Substitutions in an antibody Fv directed at a TetR family regulator

A tryptophan near the amino terminus marked one edge of the site studied here, a largely helical surface on a TetR family transcriptional regulator from Streptosporangiaceae. The binder was an antibody Fv. All structures and binding outcomes were computed by a model, and none was measured experimentally.

Target sequence: MVEDHDPLAWLGALLMTAYEVLGKLMGRLPVPISLPIPEGPDGPDAVEAITRARAALRDQPMDDITRSMIDRMCLEWLTVLDLGAMVRLAGAEEWRLEAMSYGINRCFALAEVVGPRLEE

Starting Fv: VH: EVQLQQSGPELVKPGASVKISCKTSGYTSTDYVMYWVKQSLGKSLEWIGGNYPDLGGTTYKQFFKGKATLTVDKSSSTAYMELRSLTSEDSAVYYCARNTPGYIRIAVFWGQGTSVTVSS VL: DIVMTQSQKFMSTSVGDRVSVTCKSSQNVRPLLAWYQQKPGQSPKALIYSISSRFSGVPDHFTGSGSGTDFTLTISNVQSADLAEYFCQQGLSAPFTFGGGTKLEIK

The two are predicted to dock like this:
């Protein structure tokens, strides 16, 4: 590898991209849900934002399968965030970084499957 | 090493249908996306759609809805794309391609391509 | 759909030169921008992901750079083996569109 880069910083950037994608999907729901962009220590907490969005998701007038896919995306996102916290606390074990990659990949895959279903 | 083997060239008449196969060999995770890509004589690469075997979903570019049908036979590790109602504008090389979870939305493994020629 | 534009379809260069292939997106696609190389008669090959990260096994004379809408693939010390067409692709929103391609000709 010729370039130095922090694997956790790179995965963090991808995780935030997945958050933005989730926010776009939430805005396309029958009753749109706003997912605020986290900013700084005084900004909205992403965990709190996703938790509130999940609560609002339960009341959406939509089919159960699509609703559960969006909910799964939320949970996959939160799981990756927790793995990232463990990397900071317990070290960058290679299996943790790999697990983060798999979870982020599932977030993007879920978004692609859900997108077309929201246009019904 | 993962390899994608596509079916051979097709020479067909307008109005016909064609079904292209893409067989995966080598050890791989089932947590993947199979993409299909068209390359016209103008040398543009065009994303057709994706099949998400573990999620049970299929996504298409709008233009290809009704033109292409993507399926997967998990027992034989073979993906298929059927193109229907062929015209001369469907003449192209068609690729199957898939990611690996470590490389988000990168088509890491590519088939050799299947040439489809629609002669009038 | 996000439009990916490669404004130069052909570029001619010499071995040892430095060349830059440009790509512009119709909206911010950060960080999901990839570059592919396609040699004559071959399938595309992934070179760069996430704007600037080289895929494993890609020579270090390929460098990716750019911002949310303007991206560059730089090939330093061009070699005869770099004769190929180069495509950018966004991975942010389906359909995952490609640029029109830039053919690099080596004298």
């Amino acid at each position: 590898m010729v370039e130095d880069h922090d694997p956790l910083a790179w995965l963090g950037a991808l995780l935030m991209t997945a958050y933005e994608v989730l926010g776009k999907l939430m805005g396309r729901l029958p009753v749109p849900i706003s997912l605020p962009i986290p900013e700084g220590p005084d900004g909205p907490d992403a965990v709190e934002a996703i938790t509130r969005a999940r609560a609002a998701l339960r009341d959406q007038p939509m089919d159960d399968i699509t609703r559960s896919m969006i909910d799964r995306m939320c949970l996959e996102w939160l799981t990756v965030l927790d793995l990232g916290a463990m990397v900071r606390l317990a070290g960058a074990e290679e299996w943790r970084l790999e697990a983060m990659s798999y979870g982020i990949n599932r977030c993007f895959a879920l978004a692609e499957v859900v997108g077309p279903r929201l246009e019904e | 090493e993962v390899q994608l083997q596509q079916s051979g060239p097709e020479l067909v008449k307008p109005g016909a249908s064609v079904k292209i196969s893409c067989k995966t060999s080598g050890y791989t995770s089932t947590d993947y996306v199979m993409y299909w890509v068209k390359q016209s004589l103008g040398k543009s690469l065009e994303w057709i759609g994706g099949n998400y075997p573990d999620l049970g979903g299929t996504t298409y570019k709008q233009f290809f809805k009704g033109k292409a049908t993507l399926t997967v036979d998990k027992s034989s590790s073979t993906a298929y794309m059927e193109l229907r109602s062929l015209t001369s504008e469907d003449s192209a090389v068609y690729y199957c391609a898939r990611n690996t979870p470590g490389y988000i939305r990168i088509a890491v493994f590519w088939g050799q391509g299947t040439s489809v020629t629609v002669s009038s | 759909d996000i439009v990916m534009t490669q404004s130069q379809k052909f570029m001619s260069t010499s071995v040892g030169d430095r060349v830059s292939v440009t790509c512009k997106s119709s909206q911010n696609v950060r960080p999901l921008l990839a570059w592919y190389q396609q040699k004559p008669g071959q399938s595309p090959k992934a070179l760069i992901y996430s704007i600037s990260s080289r895929f494993s096994g890609v020579p270090d004379h390929f460098t990716g750079s750019g911002s949310g809408t303007d991206f560059t693939l730089t090939i330093s010390n061009v070699q005869s083996a770099d004769l190929a067409e180069y495509f950018c692709q966004q991975g942010l929103s389906a359909p995952f569109t490609f640029g029109g391609g830039t053919k690099l000709e080596i004298k």

Residues were numbered sequentially along each chain, without an antibody numbering scheme. In the starting model, the light chain lay against target Trp10, Thr17 and Phe108, while the heavy-chain loops followed the target from Tyr102 to Pro116. Target Glu112 was contacted by both chains. Each trial was compared with the best design so far, called the parent, and replaced it only if predicted binding was stronger.

1. Light-chain S53R + R54T + F96Y left predicted binding about the same. In CDR-L2, Arg53 rested against target Trp10, which serine had only grazed, while Thr54 gave up a marginal contact with target Met1. In CDR-L3, Tyr96 kept the phenylalanine's contact with target Glu112 and added a hydrogen bond to it. The extra contacts brought no net benefit, and the parent was retained.

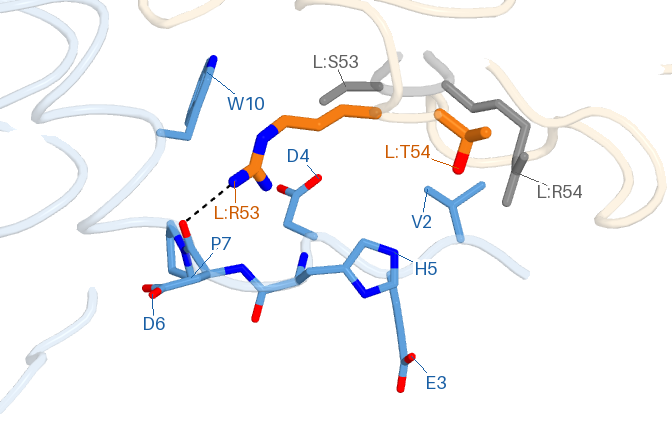
Light-chain S53R + R54T near target Glu3, His5 and Trp10, with old side chains in gray, new ones in orange and target residues in blue. The close-ups each come from a single predicted structure, whose polar contacts are dashed; the text follows the consensus of the predictions, so the two can differ.

2. With heavy-chain Y35N + Y52R and light-chain S52N, predicted binding was weaker, and the model could not place the Fv reliably. In the parent, heavy-chain Tyr52 of CDR-H2 lay across target Ala109, Glu112 and Val113 and hydrogen-bonded to the glutamate. Heavy-chain Tyr35 only brushed Glu112, and light-chain Ser52 had no lasting contact. Arginine can pair with glutamate but would cover the neighbouring nonpolar residues poorly, making Y52R the likeliest cause, though it was not isolated.

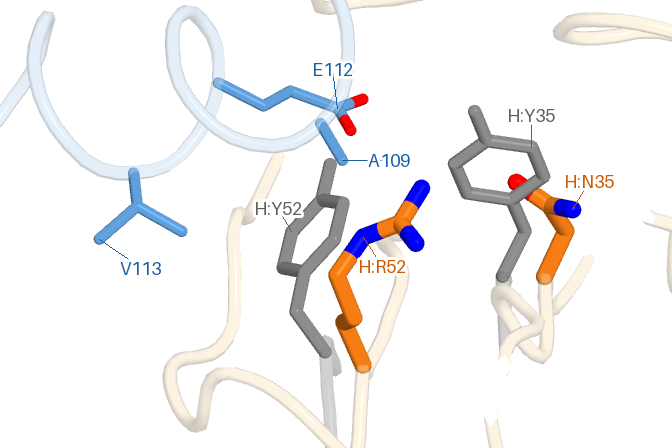
Heavy-chain Y52R + Y35N beside target Ala109, Glu112 and Val113.

3. Heavy-chain Y52L + T59D, together with light-chain L32I, also weakened predicted binding and gave no dependable pose. Leucine lacked the hydroxyl with which Tyr52 had bonded to target Glu112. Thr59, also in CDR-H2, had hydrogen-bonded to that glutamate's backbone and touched target Pro116, so aspartate would bring a negative charge close to another. In CDR-L1, isoleucine reshaped a side chain that had rested on target Phe108. Any of these could have contributed.

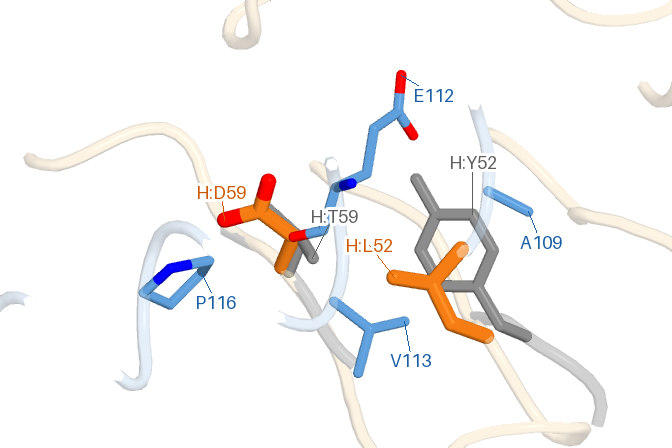
Heavy-chain Y52L + T59D, overlaid on the parent's pose, with target Ala109, Glu112, Val113 and Pro116.

4. Light-chain L92F made no appreciable difference to predicted binding. Leu92, in CDR-L3, had been in only glancing contact with target Thr17 and Val21. The variant's pose was uncertain, so it was unclear whether the larger ring reached either residue, and the result deserved caution. The parent was kept.

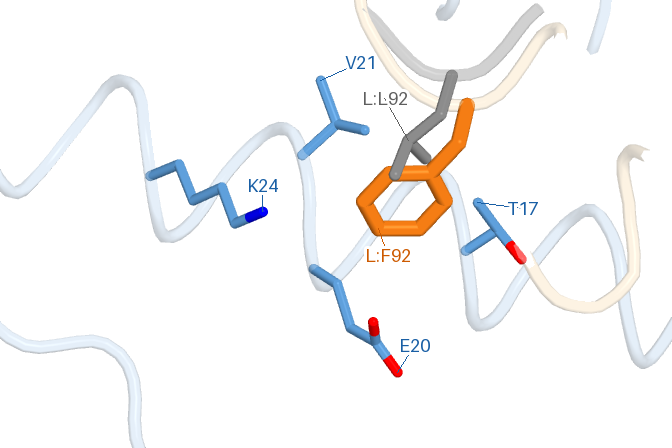
Light-chain L92F near target Thr17, Glu20, Val21 and Lys24.

5. Heavy-chain N99L + G102L with light-chain S53Y gave stronger predicted binding, and this variant became the parent. In CDR-H3, Leu99 gave up the asparagine's hydrogen bond to target Asn105 and found no steady partner. Leu102 reached target Glu98, whereas glycine had merely skirted target Ser101. Light-chain Tyr53 settled against target His5 and Trp10. Elsewhere, the backbone of heavy-chain Pro101 gained a hydrogen bond to target Ser101, and the salt bridge to target Arg106 passed from heavy-chain Asp31 to Asp54. Larger side chains and a slight reseating may have improved the fit, but no single substitution could be credited.

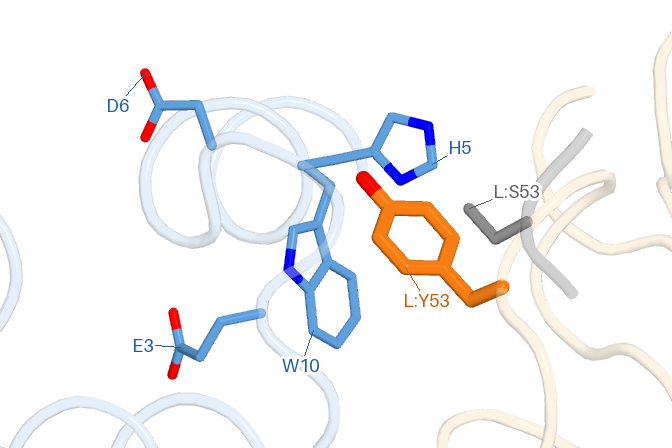
Light-chain S53Y with target Glu3, His5, Asp6 and Trp10.

6. Predicted binding was essentially unchanged by heavy-chain T59S, which was not carried forward. In the current parent, Thr59 leaned on target Glu112 and Pro116, and serine, lacking the methyl group, made only faint contact with them. That packing therefore seemed to contribute little.

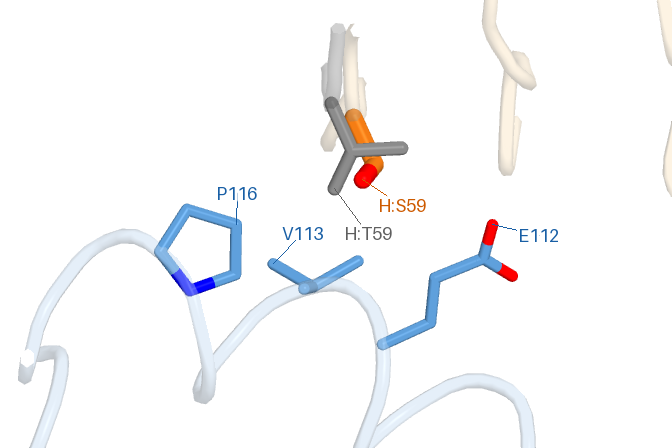
Heavy-chain T59S next to target Glu112, Val113 and Pro116.

7. Heavy-chain I104F led to weaker predicted binding. The isoleucine, in CDR-H3, had been seated against target Trp10 and Leu14. Phenylalanine kept Leu14 and reached the target's own Ile104, Asn105 and Phe108, but lost Trp10. Although the ring touched more of the target, its flat, bulky shape apparently suited this hydrophobic patch less well.

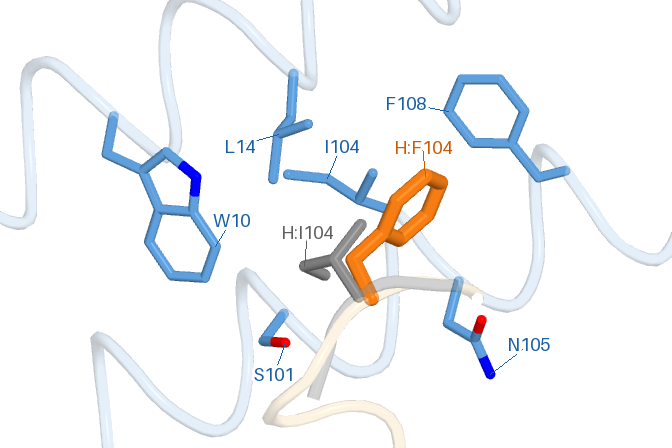
Heavy-chain I104F among target Trp10, Leu14, Ile104, Asn105 and Phe108.

8. For heavy-chain D54V + I104Q + R105S, predicted binding was far weaker, and no reliable complex emerged. Valine could not replace the salt bridge from Asp54 to target Arg106. Glutamine put a polar amide where isoleucine had met target Trp10 and Leu14. Serine was uncharged and too short to imitate Arg105 of CDR-H3, which had lain along target Phe108 and paired with Glu112. These losses plausibly compounded, but their shares were unknown.

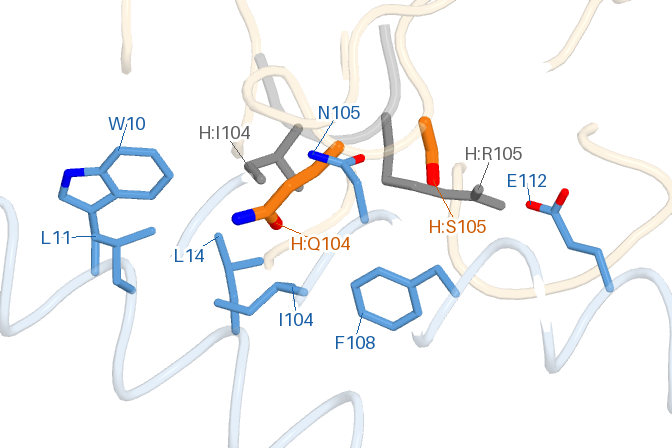
Heavy-chain I104Q + R105S, superimposed on the parent's pose, with target Trp10, Leu14, Phe108 and Glu112.

9. Light-chain Y53N had little effect on predicted binding, and tyrosine was retained. Asparagine lost the ring's contact with target His5 and only just reached Trp10. This tolerance suggested that Tyr53 was dispensable, and that the gain in trial 5 owed more to the heavy-chain substitutions.

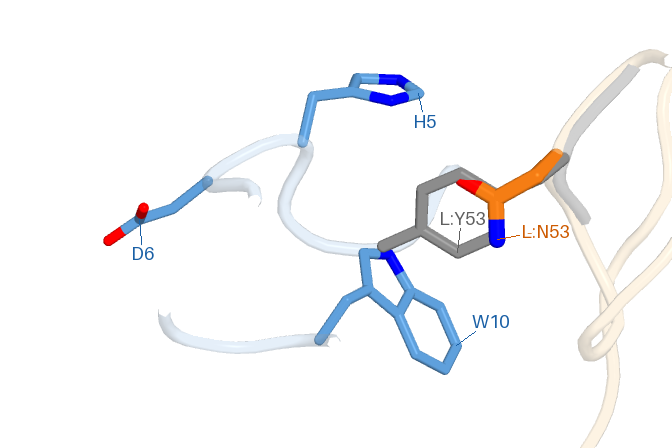
Light-chain Y53N beside target His5, Asp6 and Trp10.

10. Heavy-chain L55V strengthened predicted binding and was carried forward. Leucine at this CDR-H2 position had covered target Ala109, Leu110 and Val113, and the shorter valine kept Ala109 and Leu110. Across the interface, light-chain Ser50 gained a hydrogen bond to target Trp10. The local contacts did not explain the improvement, although a smaller side chain may have let the whole Fv settle more favorably.

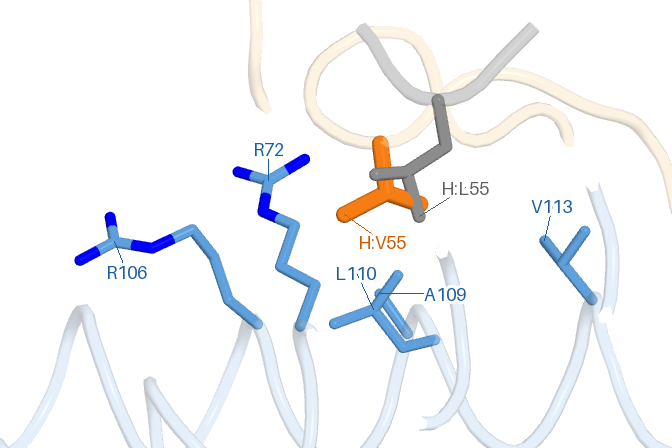
Heavy-chain L55V with target Ala109, Leu110 and Val113.

11. Combining heavy-chain L102F with light-chain Y53F + S93R made predicted binding weaker. Heavy-chain Phe102 added target Tyr102 to the existing Glu98 contact, and light-chain Phe53 touched target His5 as well as Trp10. However, Arg93 in CDR-L3, replacing a serine with no steady contact, brought a positive charge near target Lys24. Heavy-chain Ile104 also came away from target Trp10. Repulsion or that lost packing may have outweighed the new aromatic contacts.

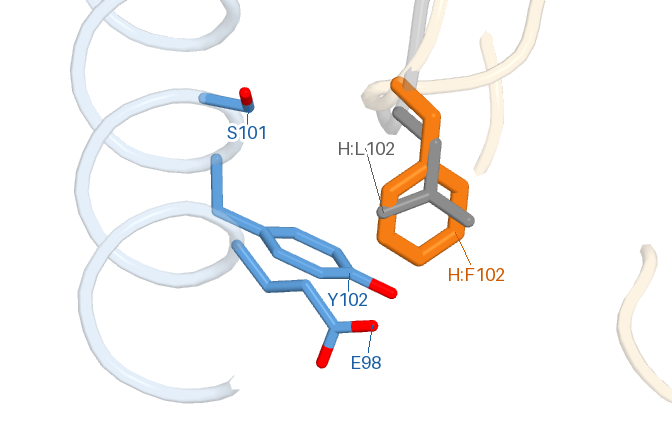
Heavy-chain L102F near target Glu98, Ser101 and Tyr102.

12. Heavy-chain I104L, though conservative, weakened predicted binding. In this parent, the isoleucine fitted among target Trp10, Leu14, Ile104 and Phe108. Leucine kept Leu14 and Ile104 and picked up Asn105, but lost both aromatic residues. Heavy-chain Val55 and Pro101 gained packing against target Arg106 and Ser101, respectively, while heavy-chain Leu102 left target Glu98 and light-chain Ser50 lost its hydrogen bond to Trp10. Together with trial 7, this implied that the patch favored isoleucine's branching close to the backbone, and that hydrophobicity alone was insufficient.

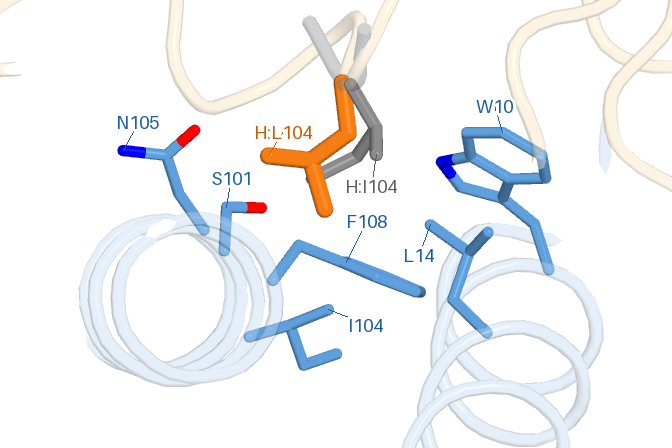
Heavy-chain I104L among target Trp10, Leu14, Ile104, Asn105 and Phe108.

13. Predicted binding became far weaker with heavy-chain Y52R and light-chain Y53F + S93N, and the Fv could not be positioned with confidence. Light-chain Ser93 had made no stable contact, and light-chain Tyr53, against target Trp10, had already tolerated a greater change. Suspicion thus fell again on removing heavy-chain Tyr52 from target Ala109, Glu112 and Val113, though that change was still not tested alone.

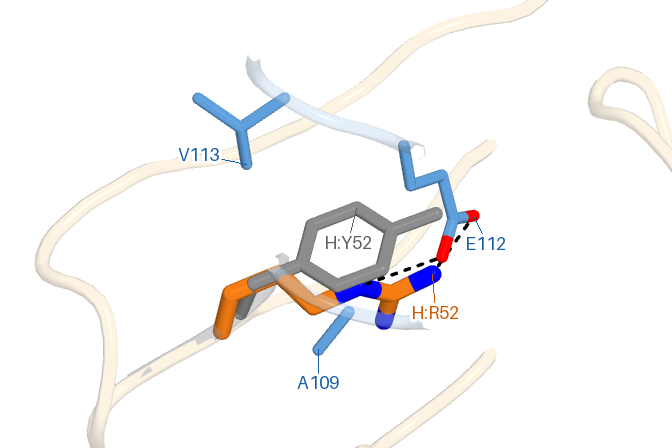
Heavy-chain Y52R facing target Ala109, Glu112 and Val113.

14. Heavy-chain D54F resulted in weaker predicted binding. Asp54, in CDR-H2, had both touched target Arg106 and formed a salt bridge with it. Phenylalanine lay against Arg106 and Ala109 but offered no opposite charge, and heavy-chain Ile104 again lost contact with target Trp10. A carboxylate seemed the better partner for the arginine, although the distant loss may also have mattered.

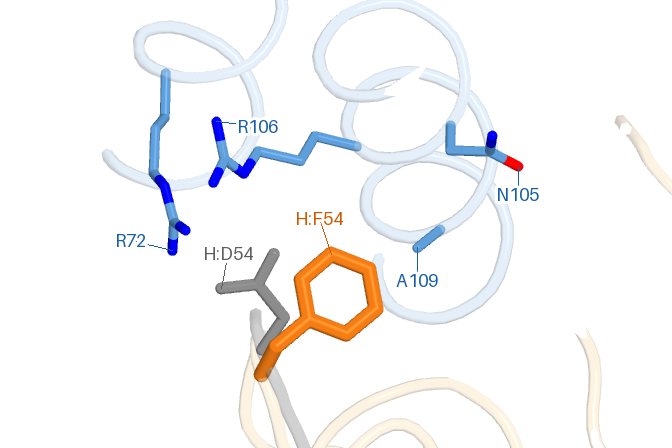
Heavy-chain D54F with target Arg72, Asn105, Arg106 and Ala109.

15. Light-chain P31I produced stronger predicted binding and became the parent. Proline at this CDR-L1 position had touched target Leu14 and Thr17, whereas isoleucine met only Leu14. The adjacent light-chain Arg30 took over the Thr17 contact and formed a new salt bridge with target Glu20. Removing proline's backbone constraint may have freed the loop to present the arginine, while isoleucine preserved the nonpolar contact.

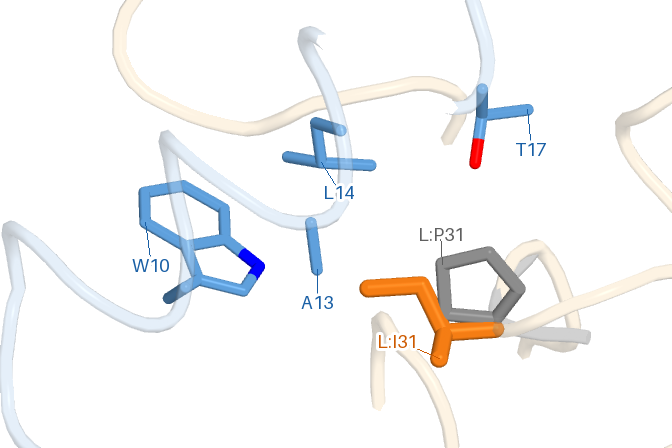
Light-chain P31I near target Trp10, Ala13, Leu14 and Thr17.

The design from trial 15 was the best overall, carrying heavy-chain L55V + N99L + G102L and light-chain P31I + S53Y. Its predicted binding was far stronger than that of the starting Fv, and its interface was modelled with confidence.

Final Fv: VH: EVQLQQSGPELVKPGASVKISCKTSGYTSTDYVMYWVKQSLGKSLEWIGGNYPDVGGTTYKQFFKGKATLTVDKSSSTAYMELRSLTSEDSAVYYCARLTPLYIRIAVFWGQGTSVTVSS VL: DIVMTQSQKFMSTSVGDRVSVTCKSSQNVRILLAWYQQKPGQSPKALIYSISYRFSGVPDHFTGSGSGTDFTLTISNVQSADLAEYFCQQGLSAPFTFGGGTKLEIK

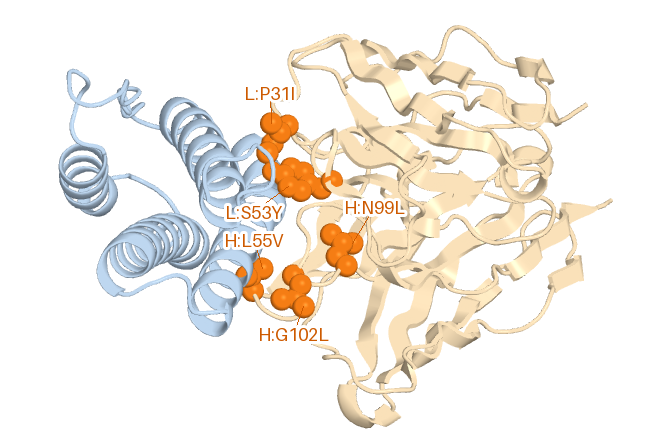
The final complex, with the target in pale blue, the Fv in pale orange and side chains differing from the start as orange spheres.

Taken together, the predictions favored a binder that fitted the hydrophobic patch of target Trp10, Leu14, Ile104 and Phe108 closely. Isoleucine at heavy-chain 104 did this best of the residues tried, flanked by light-chain Ile31, Leu32, Tyr49 and Ser50. Around target Glu112, the favored designs kept a hydrogen-bonding aromatic ring at heavy-chain 52 and a long, positive side chain at heavy-chain 105, although both were changed only in combinations. A small aliphatic residue at heavy-chain 55 suited target Ala109 and Leu110, and heavy-chain Pro101 and Leu102 covered the region around target Tyr102.

At the edges, the predictions favored opposite charges: light-chain Arg30 beside target Glu20, and aspartate at heavy-chain 54 near target Arg106, though the latter salt bridge was not evident in the final model. Light-chain 53 was permissive, and heavy-chain 59 accepted either threonine or serine. The changes to avoid were leucine or phenylalanine at heavy-chain 104, phenylalanine at heavy-chain 54 and, less certainly, loss of heavy-chain Tyr52 or Arg105 or a positive charge near target Lys24.